The target was the sulfurtransferase TusA from Alphaproteobacteria, a small sulfur-carrier protein. Its site comprised two helices and the loops leading into them, with a mix of nonpolar and charged side chains.

Target sequence: MQKQLFDFTGLKCPLPVLKARRALKSMAIGQLAEITADDPAAPIDFQHFCETSGHMLEQQSEQDGLFTFLIRKSNE

Starting nanobody (VHH): EVQLVESGGGLVQAGGSLRLSCAASGFTLSKYTGYWYRQAPGKEREWVAAIYGPTFTQYADSVKGRFTISRDNSKNTVYLQMNSLKPEDTAVYYCNVFEFSDDDGYIEYWGQGTQVTVSS

Co-folded model of the target and the binder:
Amino acid sequence: MQKQLFDFTGLKCPLPVLKARRALKSMAIGQLAEITADDPAAPIDFQHFCETSGHMLEQQSEQDGLFTFLIRKSNE
Amino acid sequence: EVQLVESGGGLVQAGGSLRLSCAASGFTLSKYTGYWYRQAPGKEREWVAAIYGPTFTQYADSVKGRFTISRDNSKNTVYLQMNSLKPEDTAVYYCNVFEFSDDDGYIEYWGQGTQVTVSS
């Protein structure tokens, strides 16, 4: 299964989550988005977004200020 | 009308402490991520800390271990406890929330800010 990749580095809150929300709207249920961001607020922003939207945050990681989020489109 | 009002700023010696408050009116603050930002003269606004729900807090590396964000839902208020203050913490501190809008946009709400000055 191929992930859809999104590079939101250089963007500041709330733009990474806003763009993730827009991207997920066009995806089919069950598809996976891999999102990269370097805004220090990204982890709490994506936690909040996934919890309220119902999309599944399946994994997150950090290396040297670069965050990666794996988000499964889980509802409309 | 949605309002955020910061208070608790002031002048403090390096190593001292201050507690900032952000009182919200016109909406239920606990439904949103609460943010603290700061801006020093001539610099870009910098994220400091955030709180969401009962257990999620996050801090900028420059303040970890020194600052604590908390929330009192009965007072619709977010706090920032600042300990071990340094001159480089001198800034206007703002609280902020945002919400998504139906047109794939967002709306931000900012307070007026409260000045924190840390003397050496």

Numbering is sequential along each chain rather than by an antibody scheme. All structures and binding outcomes were computed, not measured. Each candidate was made by editing the incumbent, the best binder up to that point.

The first candidate changed CDR3 phenylalanine 100 to leucine. The phenylalanine lay against target Val17, Leu18, Arg21 and Phe49. Predicted binding was essentially unaffected. Leucine reached the same residues, suggesting that this patch needed nonpolar bulk more than an aromatic ring. The edit was not kept.

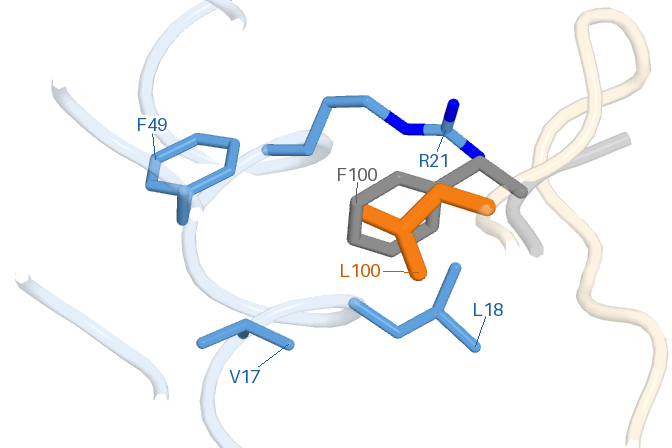
Phenylalanine 100 to leucine beside target Val17, Leu18, Arg21 and Phe49, with the old side chain gray, the new one orange and target residues blue. Dashes in these pictures mark polar contacts in a single prediction; the text counts only contacts that most of the models share.

The next candidate combined CDR2 phenylalanine 56 to tyrosine with CDR3 tyrosine 106 to leucine. Phe56 rested on target Ile44 and Gln47, and Tyr106 on target Pro14 and Leu18. The edited binder was predicted to bind far less strongly. No reliable pose emerged, so neither edit could be singled out.

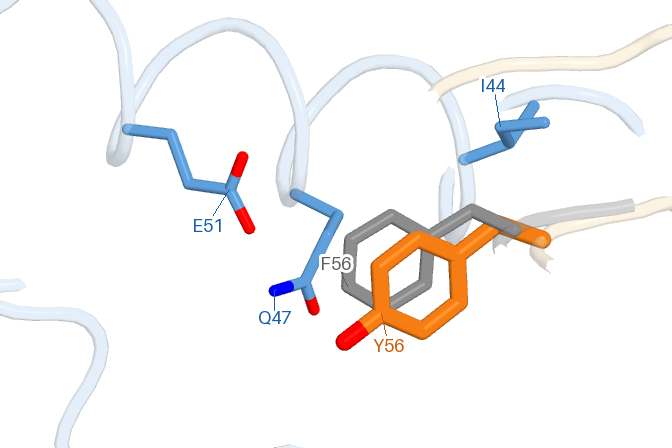
Phenylalanine 56 to tyrosine near target Ile44, Gln47 and Glu51.

In CDR1, threonine 33 to isoleucine replaced a hydrogen-bond partner of target His48. Binding was predicted to be better, and this candidate became the incumbent. Isoleucine packed against the same histidine, whose ring apparently gained more from nonpolar cover than from the hydroxyl.

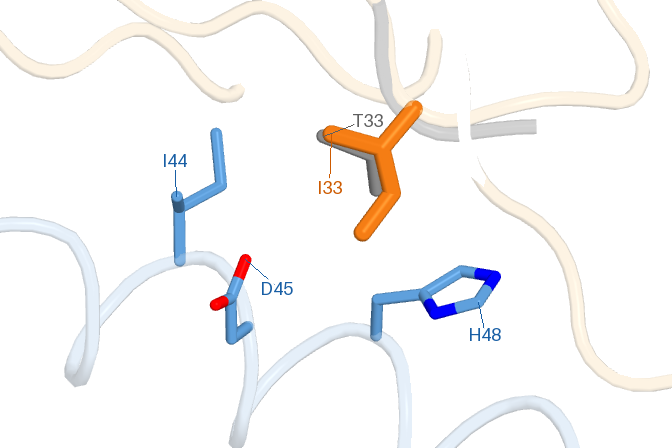
Threonine 33 to isoleucine near target Ile44, Asp45 and His48.

CDR2 glutamine 58 to proline altered a residue that lay on target Pro43 and Ile44 and hydrogen-bonded to the backbone of Pro40 and Ile44. This pushed predicted binding downward. Proline retained only the Ile44 packing; it cannot donate hydrogen bonds, and its rigid ring may also have strained the binder's strand.

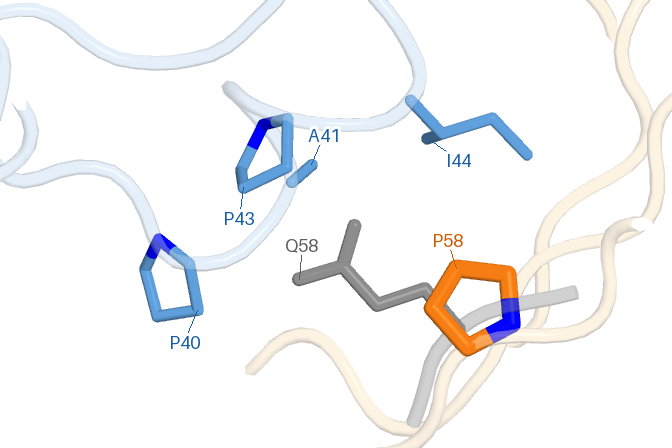
Glutamine 58 to proline near target Pro40, Ala41, Pro43 and Ile44.

Phenylalanine 56 to arginine and glutamine 58 to serine were joined by phenylalanine 98 to leucine and glutamate 108 to glutamine in CDR3. The first pair flanked target Ile44, Phe98 covered target Pro14 and Val17, and Glu108 grazed Pro14. The candidate was a poorer predicted binder than the incumbent. Arg56 formed a salt bridge with target Glu51, but Ser58 gave up its packing, Leu98 lost Val17, and Phe100 lost target Phe49. The reduced packing may have outweighed the new charge pair.

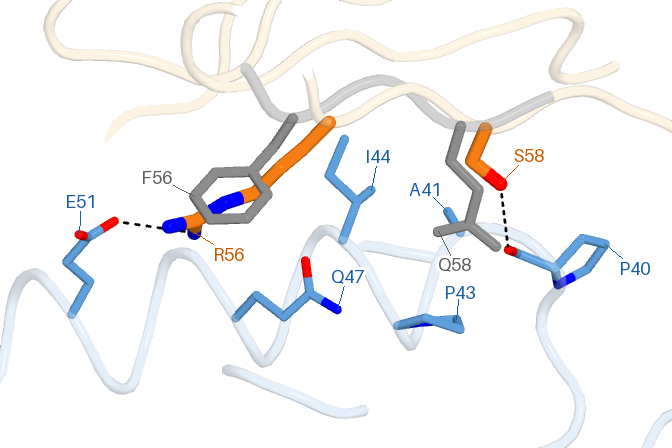
Phenylalanine 56 to arginine and glutamine 58 to serine near target Pro40, Ile44, Gln47 and Glu51.

CDR2 threonine 57 to alanine shortened a residue that only brushed target Ile44. It weakened predicted binding. Alanine made no lasting contact, but so small a change at the interface did not explain the decline.

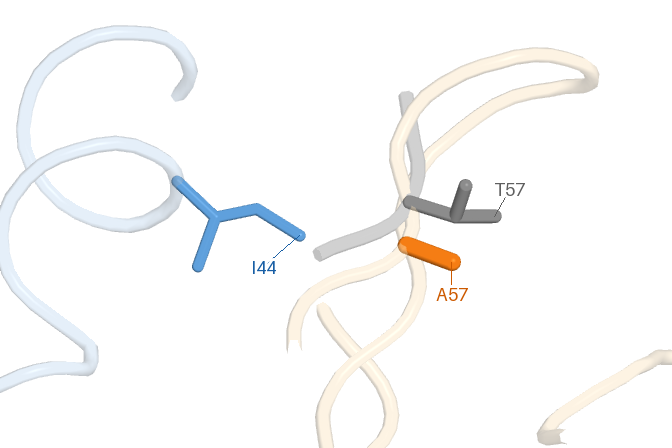
Threonine 57 to alanine near target Ile44.

Tyrosine 52 to threonine and phenylalanine 56 to asparagine were then examined with threonine 57 to alanine and glutamate 108 to glutamine. Tyr52 lay on target Ile44 and His48 and hydrogen-bonded to Glu51, Phe56 touched Ile44 and Gln47, and the others were peripheral. Predicted binding was enhanced, and all four edits passed into the new incumbent. Thr52 and Asn56 kept contact with Ile44 while hydrogen-bonding to target His48 and Gln47, respectively. Smaller polar residues may have suited this partly polar helix face, although neither edit was tested alone.

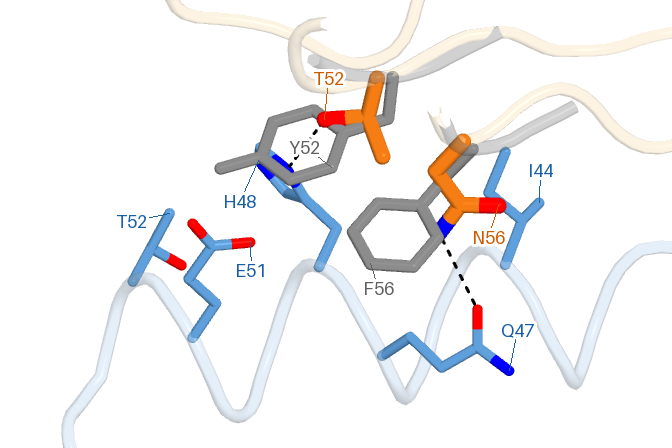
Tyrosine 52 to threonine and phenylalanine 56 to asparagine near target Ile44, Gln47, His48 and Glu51.

Another candidate carried tyrosine 32 to glutamate, tyrosine 35 to asparagine, asparagine 56 to lysine and phenylalanine 100 to leucine. In CDR1, Tyr32 skimmed target His48, while Tyr35 packed on target Cys13 and hydrogen-bonded to Asp45. Asn56 and Phe100 held the contacts already described. The binder was expected to bind much less strongly. Lys56 exchanged target Ile44 and Gln47 for a salt bridge with Glu51, Leu100 kept its patch, and Asn35 fell out of contact. Losing the long tyrosine was a plausible contributor.

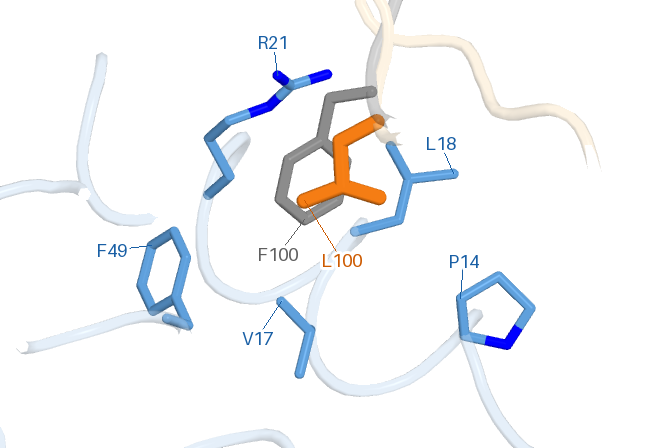
Phenylalanine 100 to leucine near target Pro14, Val17, Leu18, Arg21 and Phe49.

Isoleucine 33 to arginine, glutamine 58 to histidine, phenylalanine 98 to valine and tyrosine 106 to leucine came together. Ile33 touched target Asp45 and His48, Gln58 engaged target Pro43, Ile44 and Gln47, and the aromatic pair covered the target from Cys13 to Leu18. Binding was predicted to be far poorer. The complex could not be modelled with confidence, though shrinking both rings might have uncovered the nonpolar surface around target Pro14.

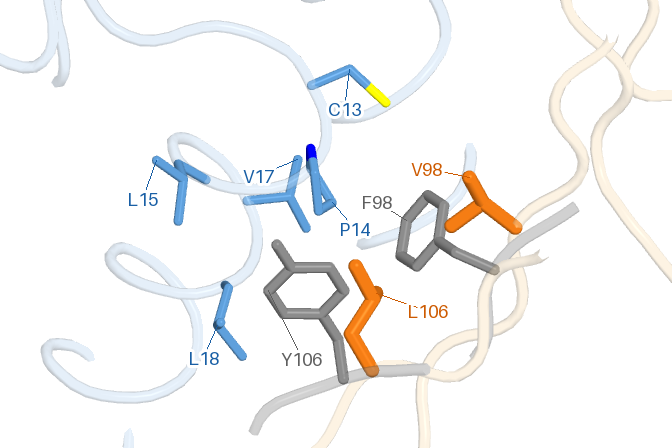
Tyrosine 106 to leucine and phenylalanine 98 to valine near target Cys13, Pro14, Leu15, Val17 and Leu18.

Tyrosine 32 to arginine changed a residue at the fringe of target His48. It left predicted binding about where it was, and the incumbent stood. Arginine was equally marginal, consistent with a position contributing little to the interface.

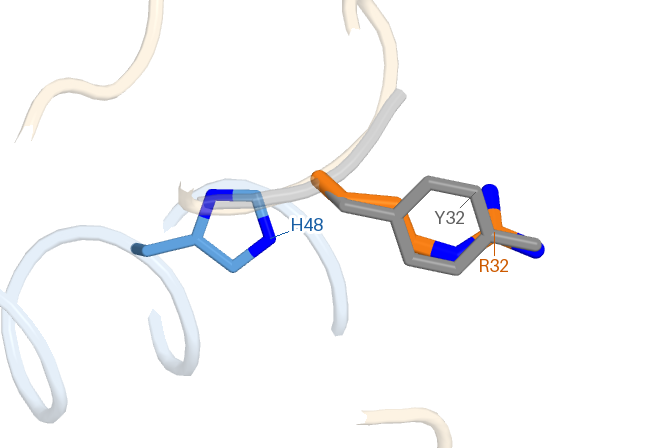
Tyrosine 32 to arginine near target His48.

The following candidate comprised isoleucine 33 to histidine, tyrosine 35 to threonine, phenylalanine 100 to leucine and tyrosine 106 to arginine. The original residues reached target Asp45 and His48, Cys13 and Asp45, the Phe49 patch, and Pro14, Leu15 and Leu18, respectively. Relative to the incumbent, this was a much poorer predicted binder, with no dependable pose. Leu100 had been tolerated alone, so suspicion fell on the other edits, which put polar or charged groups at packing positions.

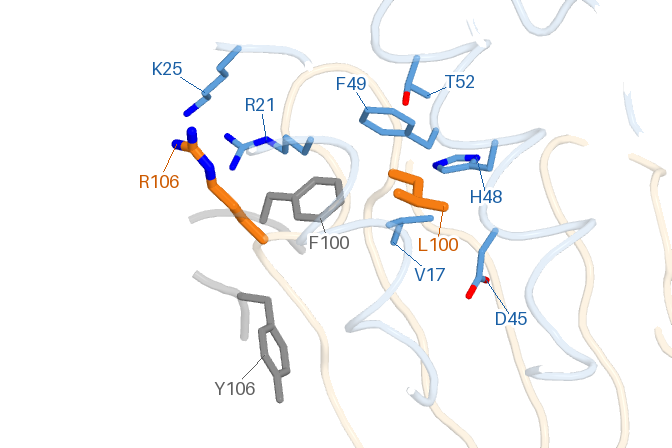
Phenylalanine 100 to leucine and tyrosine 106 to arginine, laid onto the incumbent's pose, with target Val17, Arg21, Lys25, Asp45, His48 and Phe49.

In CDR2, isoleucine 51 to leucine accompanied glutamine 58 to aspartate. Ile51 scarcely met target Ile44, whereas Gln58 packed on Pro43 and Ile44 and hydrogen-bonded to Gln47 and the Ile44 backbone. The pair improved predicted binding and entered the incumbent. Leu51 made no stable contact and Asp58 kept only Ile44 packing, so the glutamine's hydrogen bonds were evidently dispensable. In CDR3, Phe98 gained target Leu18 and Glu99 engaged target His48. The benefit may have come from this resettling, since the local contacts did not account for it.

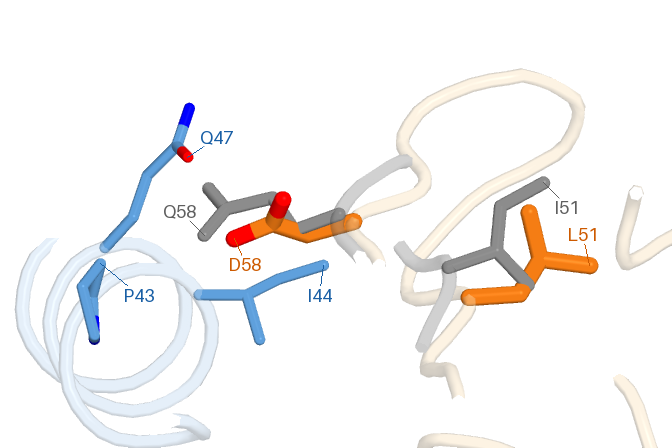
Glutamine 58 to aspartate and isoleucine 51 to leucine near target Pro43, Ile44 and Gln47.

Lysine 31 to glycine was examined with phenylalanine 98 to valine, glutamate 99 to leucine and glycine 105 to serine. Lys31 had no regular partner, Phe98 covered target Pro14, Val17 and Leu18, Glu99 hydrogen-bonded to target His48, and the Gly105 backbone to target Arg21. Predicted binding was greatly diminished. Val98 and Ser105 only grazed the target, Leu99 left His48, and the binder's Asp103 lost its backbone hydrogen bonds to target Arg21 and Lys25. CDR3 seemed to have loosened as a whole.

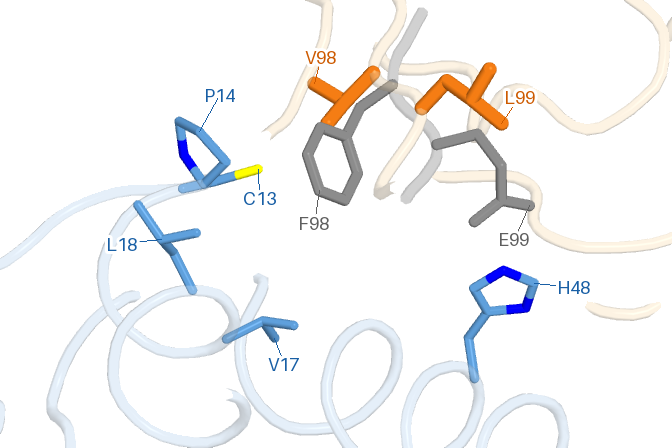
Phenylalanine 98 to valine and glutamate 99 to leucine near target Cys13, Pro14, Val17, Leu18 and His48.

Isoleucine 33 to valine and tyrosine 35 to phenylalanine trimmed the residues facing target His48 and target Cys13 and Asp45, respectively. So edited, the binder was predicted to bind less strongly. Val33 still met His48 and Phe35 still met Cys13, but contact with Asp45 disappeared, as did the Asp103 backbone bonds. The missing tyrosine hydroxyl was a likely cause, though it was not isolated.

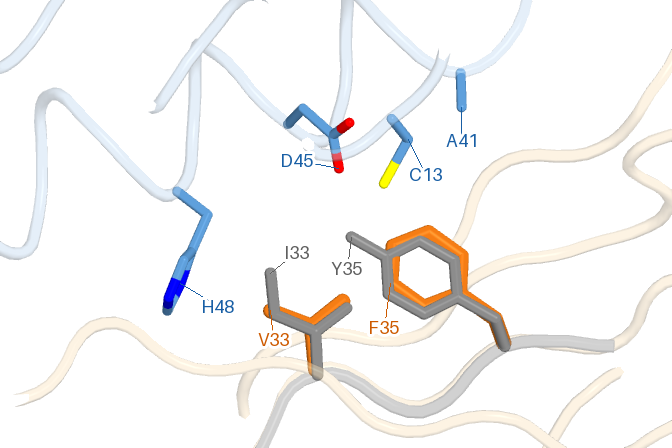
Tyrosine 35 to phenylalanine and isoleucine 33 to valine near target Cys13, Ala41, Asp45 and His48.

Isoleucine 33 to leucine, phenylalanine 98 to leucine and phenylalanine 100 to leucine were combined with glycine 105 to aspartate. These positions contacted target His48, the surface spanning Pro14, Val17, Leu18 and Phe49, and Arg21. Binding was expected to be much poorer, and no credible pose was found. Removing both rings may have left too little packing, or the loop may have needed glycine's flexibility.

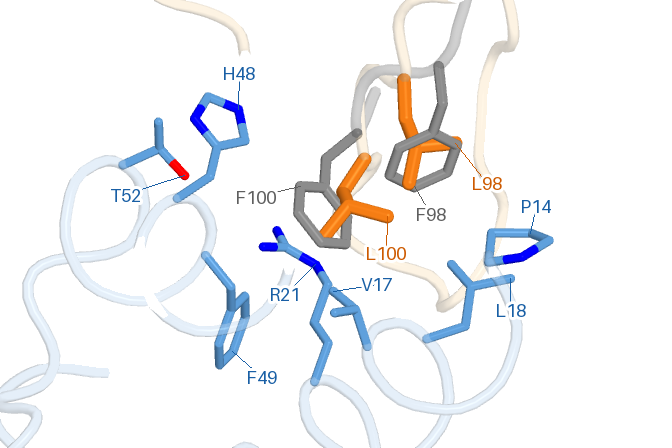
Phenylalanine 100 to leucine and phenylalanine 98 to leucine near target Pro14, Val17, Leu18, Arg21, His48 and Phe49.

Phenylalanine 98 to tyrosine and glutamate 99 to histidine altered the neighbors that met target Pro14, Val17 and Leu18 and target His48, respectively. They pushed predicted binding sharply downward. Tyr98 touched Cys13 and Pro14 but left Val17 and Leu18, His99 lost His48, and Phe100 lost target Phe49. A hydroxyl unsuited to the nonpolar patch, the lost carboxylate, or both could have been responsible.

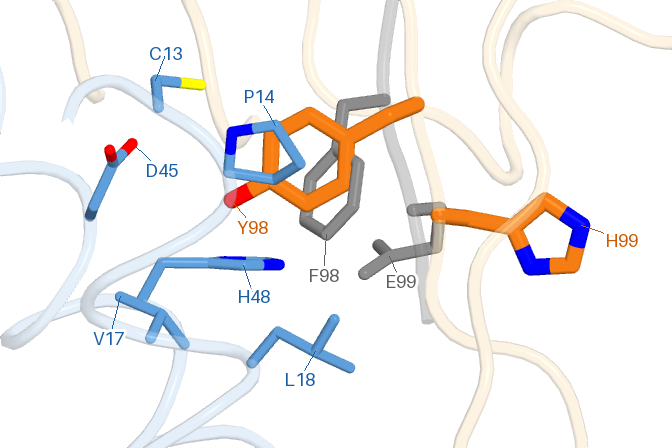
Phenylalanine 98 to tyrosine and glutamate 99 to histidine near target Cys13, Pro14, Val17, Leu18, Asp45 and His48.

The best design carried Ile33, Leu51, Thr52, Asn56, Ala57, Asp58 and Gln108. It had a confidently modelled interface and was predicted to bind far better than the starting nanobody.

Final sequence: EVQLVESGGGLVQAGGSLRLSCAASGFTLSKYIGYWYRQAPGKEREWVAALTGPTNADYADSVKGRFTISRDNSKNTVYLQMNSLKPEDTAVYYCNVFEFSDDDGYIQYWGQGTQVTVSS

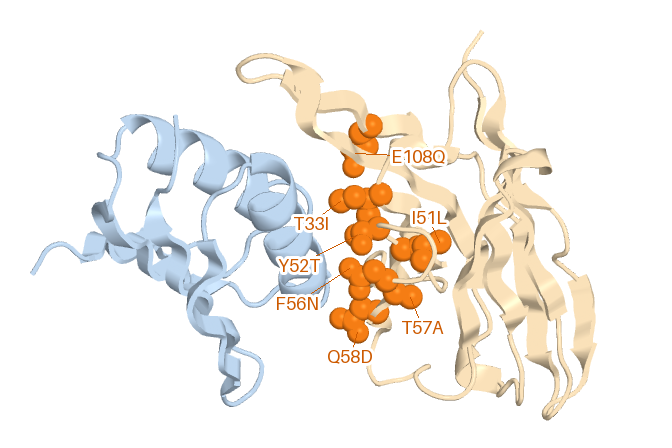
The final complex, with the target pale blue, the binder pale orange and side chains differing from the start as orange spheres.

Overall, the predictions favored nonpolar cover of target Pro14, Val17, Leu18 and Phe49 by the binder's Phe98, Phe100 and Tyr106, with leucine tolerated at 100. They favored a tyrosine at 35 spanning target Cys13 and Asp45, and isoleucine at 33 against target His48, which Glu99 also engaged. Compact residues at 50, 52 and 58 sat against target Ile44, and framework Trp47 covered target Pro40 and Ala41. The CDR3 backbone hydrogen-bonded to target Arg21 and Lys25, while the binder's Asp104 and Glu44 paired with target Lys25 and Lys12, respectively. Proline at 58 was disfavored, as was alanine at 57 on its own. Every candidate that replaced Tyr35, Phe98, Glu99, Gly105 or Tyr106, or put a basic residue at 56, had weaker predicted binding, although each of those edits came alongside others.